Nanobody mutations against the PqqA binding protein of Pseudomonas entomophila

Target sequence: MSFDRQQVPAWRPGYRFQYEPAQKGHVLLYPEGMIKLNDSAGLIGGLIDGQRSVAAIIDELQQQFPGVPEVADDIEQFMEVARAEHWITLA

Starting nanobody, numbered sequentially along the chain: EVQLVESGGGLVQPGGSLTLSCAASGFTIGRSKMAWYRQAPGKKRELVAGILPSFFEKYMDSVKGRFTISRDNAKNSVYLQMNSLRAEDTAVYYCATSTNGDLSSFNEEFDLWGQGTLVTVSS

Computed backbone of the complex, before any changes:
Amino acid sequence: MSFDRQQVPAWRPGYRFQYEPAQKGHVLLYPEGMIKLNDSAGLIGGLIDGQRSVAAIIDELQQQFPGVPEVADDIEQFMEVARAEHWITLA
Amino acid sequence: EVQLVESGGGLVQPGGSLTLSCAASGFTIGRSKMAWYRQAPGKKRELVAGILPSFFEKYMDSVKGRFTISRDNAKNSVYLQMNSLRAEDTAVYYCATSTNGDLSSFNEEFDLWGQGTLVTVSS
């Protein structure tokens, strides 16, 4: 089954996405722990606003990185992992 | 034969540091999910830190900022750097992974575990 890019990601309640200078990167904070995101994940996570579809996120990052052919696949993998971990909803 | 072998445990004073290693043999860790769990006497085994495919490191609240998980694919190994150790970190530490390539979440069960390495934090 191909990924449905019309879905709109949103952070689940209790999860805070923020830049953490001590980690030199973005983190996702929640009561039981912390997720440290690498640079690519931080870019993707920064576009999650509950309004922008996955397709819109892909379009925006492809415009920023036009020479990177795997951007769409990376974004879809990010969303699948984040959904399976229950960090986001996809609606 | 596939296996995970932990090493690097020992006796350390509070405030001290240790680096745990987990070497995989019989398979390539690649982009597999990898985790460190710990079990103190009389307690349930608990997730300490995990590294998910490509994007994420996950930490339990009591170790965030003190412990760091990392992966070295060239050495086929995963590490746990433990700093600012406390008495409550005393436990047997286990490395774990899943050999099912479809698993991308710590919400699924791990099917391969190491034998463990003991960390004792005592003055």

All structures and binding effects described here are computed, not measured.

1. Problem: Binder R31 in CDR1 grazes target Q77, and F106 in CDR3 hydrogen-bonds through its backbone to target E85. How does R31Y/F106Y fare? Solution: The calculation strongly disfavors it, so the starting nanobody remains the parent sequence. The mutant cannot be placed reliably on the target, and neither mutation can be singled out as the cause.

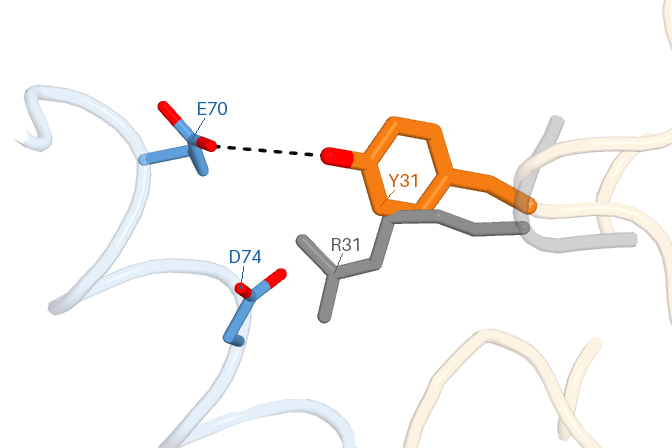
R31Y with the old binder overlaid on the new pose, showing the old side chain in gray, the new one in orange, and target E70 and D74 in blue. These views use one predicted model apiece and draw its polar contacts as dashes; the discussion ignores those that don't recur across predictions.

2. Problem: R31Q/N107F again removes the arginine near target Q77, and replaces a CDR3 asparagine that hydrogen-bonds to target H86 and the A84 backbone. What follows? Solution: This mutant is heavily disfavored, and the parent sequence stays. No dependable binding geometry emerges. Phenylalanine cannot make asparagine's side-chain hydrogen bonds, but whether that matters here is unresolved.

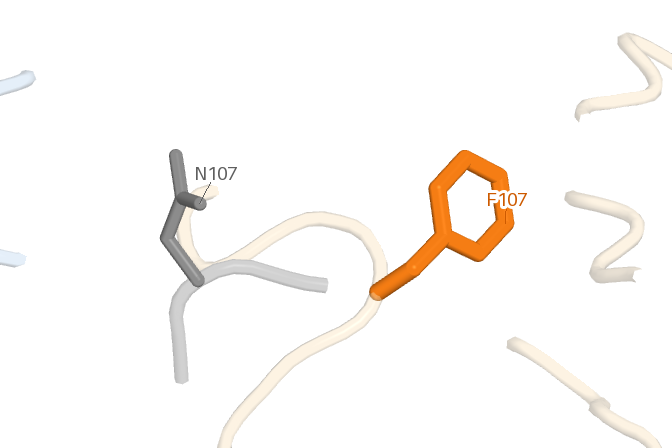
N107F with the old binder overlaid on the new pose, and no target residue near enough to draw.

3. Problem: R31L/F106N puts leucine at the light contact with target Q77 and a polar side chain on the residue whose backbone bonds to target E85. Does it help? Solution: The calculation disfavors it by a wide margin, and it is dropped. Its placement is too uncertain for contacts to explain why.

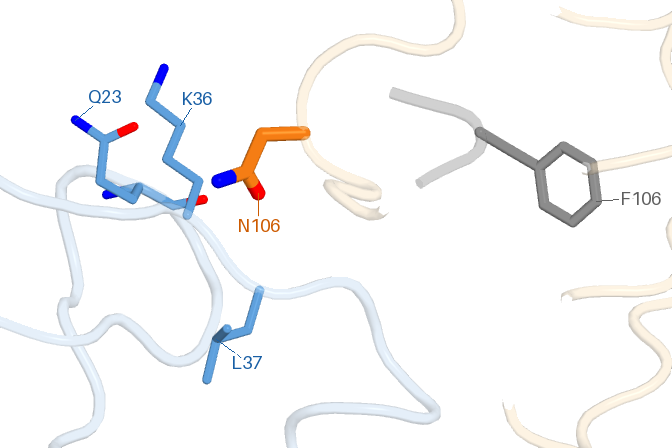
F106N with the old binder overlaid on the new pose, beside target Q23, K36 and L37.

4. Problem: Binder K58 in CDR2 rests against target I35 and forms a salt bridge with E85, while binder N107 bonds to target A84 and H86. What does K58I/N107H do? Solution: It is strongly disfavored, leaving the parent sequence in place. The model finds no convincing complex. Isoleucine cannot form the salt bridge, which may contribute, though its share is unknown.

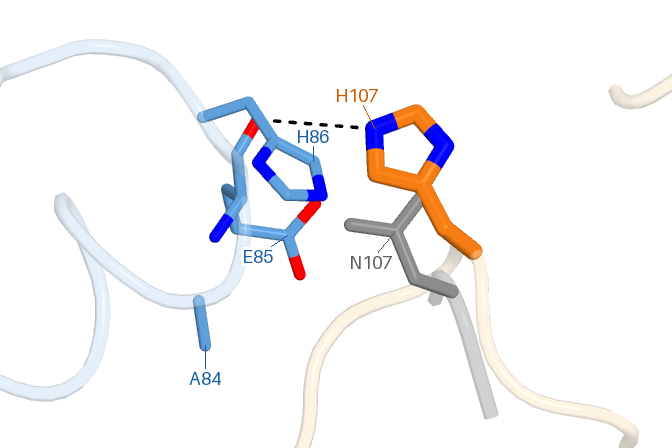
N107H with target A84, E85 and H86.

5. Problem: Binder F55 in CDR2 lies against target Q77 and F78 and pairs backbones with N38. What happens with F55M/K58A, which also trims the lysine contacting target I35 and E85? Solution: The calculation is indifferent, and the parent sequence is retained. M55 keeps the backbone bond and contacts target A41, D74 and F78, while A58 only brushes target M34 and I35. A gain at one position could be masking a loss at the other.

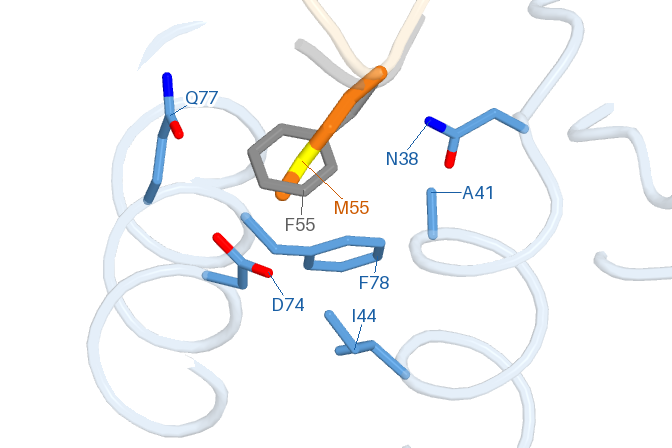
F55M with target N38, A41, I44, D74, Q77 and F78.

6. Problem: Binder F56 sits among target I35, L37, F78, V81 and W87, and its neighbor F55 meets target N38, Q77 and F78. How does F55Q/F56A compare? Solution: It is disfavored and discarded. Both new residues make only glancing contact, and the backbone bond to target N38 and binder K58's salt bridge disappear. Alanine probably leaves the hydrophobic pocket underfilled, although Q55 may share the blame.

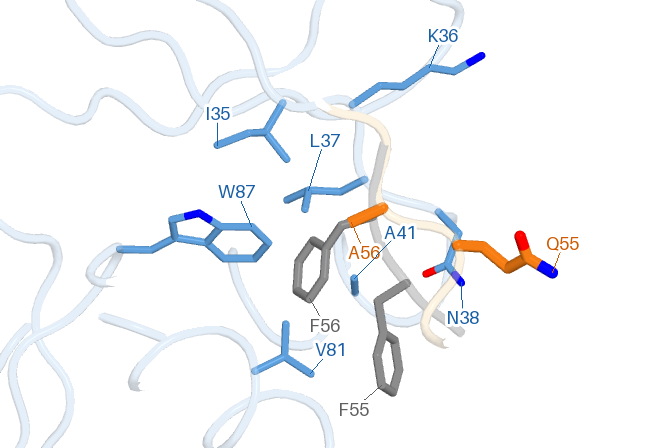
F56A and F55Q with target I35, K36, L37, N38, A41, V81 and W87.

7. Problem: F55T/N107Y shrinks the residue lying on target Q77 and F78 and enlarges the one bonded to target A84 and H86. What is the net effect? Solution: The mutant is neither favored nor disfavored, so the parent sequence stands. T55 hydrogen-bonds to target N38. Y107 bonds to target Y15 and the E85 backbone and leans on E85 and H86. These gains may offset the lost packing at binder position 55 and the loss of K58's salt bridge.

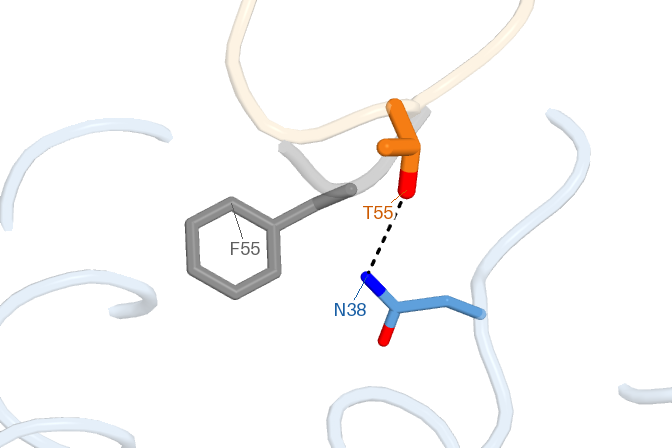
F55T with the old binder overlaid on the new pose, beside target N38.

8. Problem: Binder S54 in CDR2 hydrogen-bonds through its backbone to target N38, and binder K58 contacts target I35 and E85. What is expected of S54Y/K58N? Solution: The calculation strongly disfavors the pair, and neither is kept. No trustworthy pose results. Added bulk at 54 and lost charge at 58 are both possible causes.

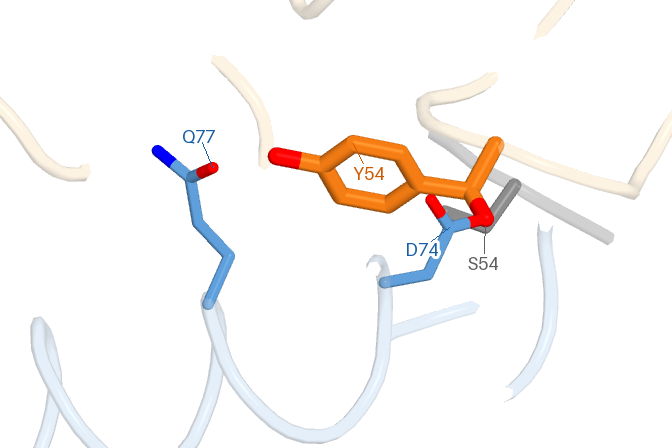
S54Y with the old binder overlaid on the new pose, beside target D74 and Q77.

9. Problem: F55M/F106P replaces the ring lying on target Q77 and F78, and puts proline where the binder backbone bonds to target E85. How does it fare? Solution: It is favored by the calculation and becomes the parent sequence. M55 again contacts target A41, D74 and F78 while holding the N38 backbone bond, and binder P53 now meets target V81. P106 has no lasting contact, and binder S105 and N107 lose their bonds to target A84. Flexible methionine may fit against the target helices better, or proline may restrain CDR3 usefully; the two effects are not separated.

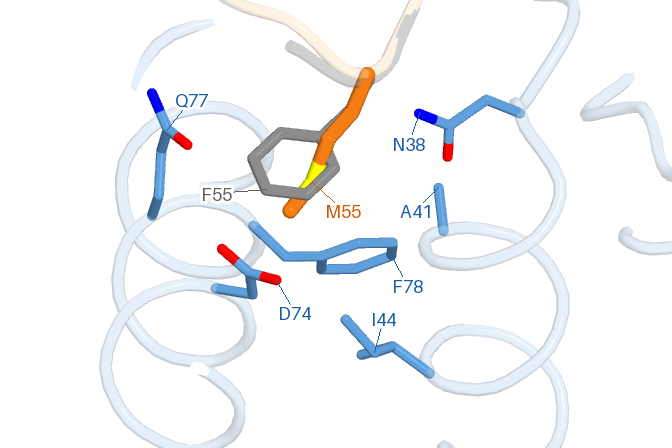
F55M with target N38, A41, I44, D74, Q77 and F78.

10. Problem: In this parent sequence, K33 in CDR1 forms a salt bridge with target E85, and the S54 backbone bonds to target N38. What does K33N/S54N do? Solution: The calculation favors it, and both mutations carry forward. N33 makes no persistent contact, while N54 keeps the backbone bond. The contacts do not explain the gain, which comes despite a lost salt bridge.

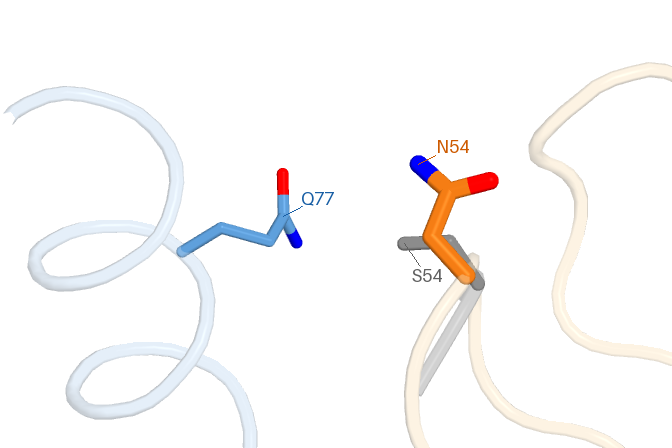
S54N with target Q77.

11. Problem: Binder R31 now hydrogen-bonds to target Q77, and E57 in CDR2 pairs backbones with target K36. Does R31A/E57Y change anything? Solution: The calculation has no real preference, so the parent sequence stays. A31 loses the Q77 bond, and Y57 preserves the pairing. Binder M55 gains contact with target Q77 as binder K64 leaves target M34. Position 57 probably tolerates the swap because its bond uses the main chain, and R31 appears dispensable in this background.

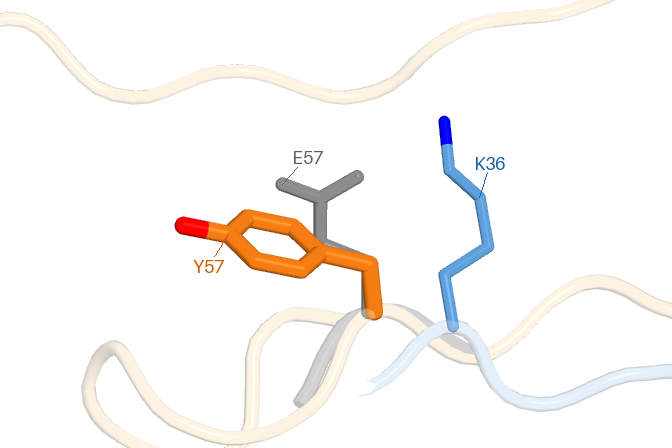
E57Y with target K36.

12. Problem: Binder D102 in CDR3 hydrogen-bonds to target H86 but lies near E85, another negative charge. How does K58A/D102S fare, given that it also removes the lysine contacting target I35 and E85? Solution: It is probably disfavored and is not adopted. S102 hydrogen-bonds to target E85, but A58 scarcely reaches target M34 and I35. Relieving the repulsion may not repay the loss of lysine's packing and salt bridge.

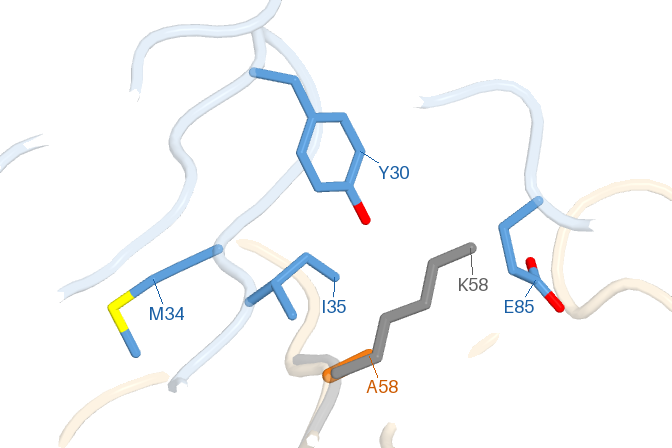
K58A with target Y30, M34, I35 and E85.

13. Problem: In CDR2, L52 nestles against target V81, E85 and W87, and Y59 pairs backbones with target M34. What comes of L52I/Y59Q? Solution: The mutant is sharply disfavored and set aside. Its position on the target is uncertain. Isoleucine's branching near the backbone or the loss of the tyrosine ring might disturb CDR2, but no contacts confirm either idea.

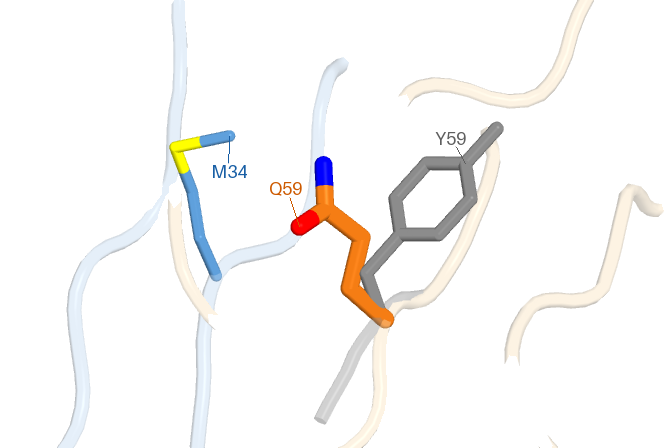
Y59Q with target M34.

14. Problem: Binder F56 is surrounded by target I35, L37, A41, F78, V81 and W87, and the backbone of L103 in CDR3 bonds to target E85. What about F56M/L103N? Solution: The calculation heavily disfavors it, and the parent sequence holds. M56 reaches only target L37, F78 and W87, N103 has no stable contact, and binder M55 loses its backbone bond to target N38. Methionine seems to fill the pocket less well than a broad ring, though L103N may also cost something.

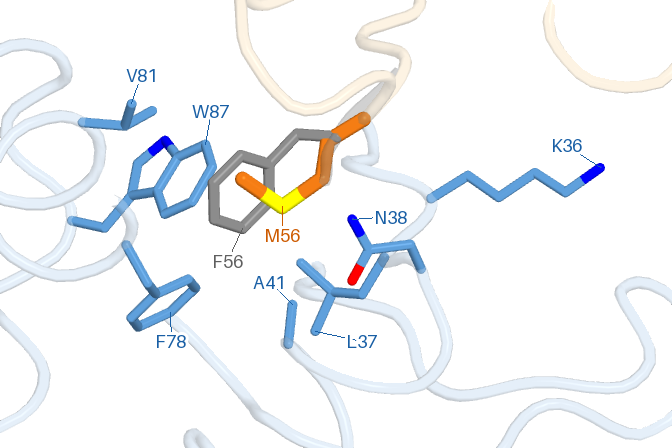
F56M with target K36, L37, N38, A41, F78, V81 and W87.

15. Problem: M55W/K58I enlarges the residue touching target A41, D74 and F78, and replaces the lysine at target I35 and E85 with a nonpolar residue. What is the result? Solution: It is disfavored by the calculation and not retained. W55 adds packing against target N38 and Q77, and I58 still touches target I35. However, the salt bridge is gone, binder L52 leaves target V81, and binder K64 leaves target M34. These losses may outweigh the added contact.

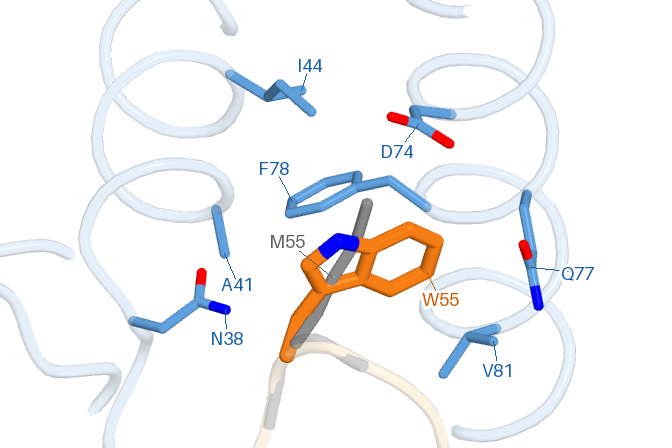
M55W with target N38, A41, I44, D74, Q77, F78 and V81.

16. Problem: Binder L52 contacts target V81, E85 and W87, whereas binder N107 now has no regular partner. How does L52Y/N107L compare? Solution: Favored by the calculation, it becomes the parent sequence. Y52 keeps the packing and adds a hydrogen bond to target E85, as does binder S104. Binder N54 trades its bond to target N38 for one to Q77, and L107 makes no consistent contact. Tyrosine plausibly suits a hydrophobic patch edged by a carboxylate, although an indirect effect of L107 cannot be excluded.

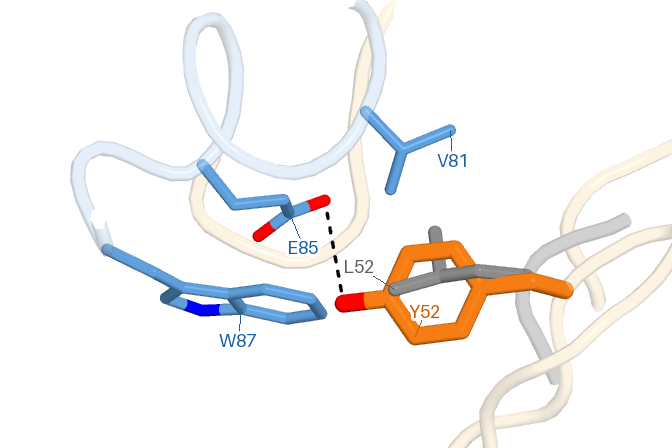
L52Y with target V81, E85 and W87.

17. Problem: Binder M55 meets target N38, A41, D74 and F78, and binder K58 still engages target I35 and E85. What does M55W/K58W do? Solution: The calculation strongly disfavors it, and the parent sequence is unchanged. No reliable arrangement of the complex is found. Two bulky rings may crowd the CDR2 backbone pairing, and tryptophan cannot supply the salt bridge.

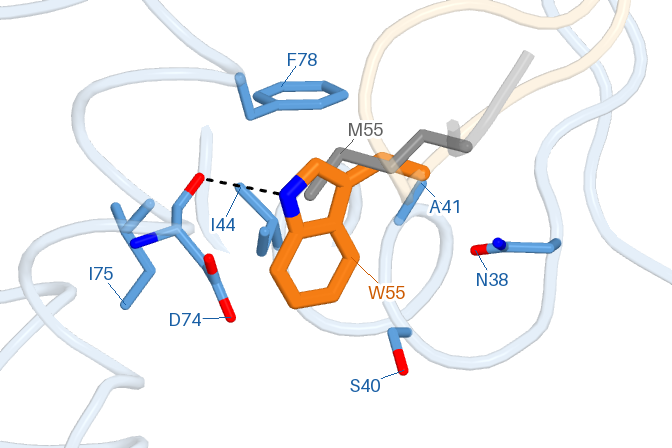
M55W with target N38, S40, A41, I44, D74, I75 and F78.

The best design is mutant 16, which carries K33N/L52Y/S54N/F55M/F106P/N107L. The calculation strongly favors it over the starting nanobody and predicts its interface with confidence.

Final sequence: EVQLVESGGGLVQPGGSLTLSCAASGFTIGRSNMAWYRQAPGKKRELVAGIYPNMFEKYMDSVKGRFTISRDNAKNSVYLQMNSLRAEDTAVYYCATSTNGDLSSPLEEFDLWGQGTLVTVSS

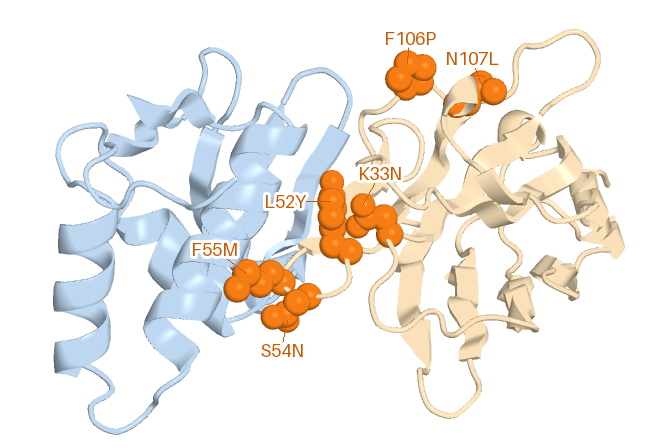
The final complex, with the target in pale blue, the binder in pale orange, and side chains that differ from the start as orange spheres.

The predictions favor a binder that runs CDR2 and the adjoining framework along the target's strand, with the backbones of binder residues 55, 57, 59 and 61 bonded to target N38, K36, M34 and E32, respectively. They favor phenylalanine at binder position 56, in the pocket formed by target I35, L37, F78, V81 and W87. Flexible methionine at 55 suits the surface of target A41, D74 and F78, while position 57 accepts either glutamate or tyrosine.

Target E85 is the main polar partner in the model. The favored design meets it with tyrosine at 52, which also covers target V81 and W87, with lysine at 58, which also lies on target I35, and with hydrogen bonds from CDR3 residues 103 and 104. Binder positions 33, 106 and 107 need no direct contact in this design.

The predictions argue against giving up the ring at 56, placing tryptophan at 55, or combining isoleucine at 52 with glutamine at 59, and no mutant that replaces K58 is favored. Because the mutations come in pairs, these preferences for single positions remain inferences.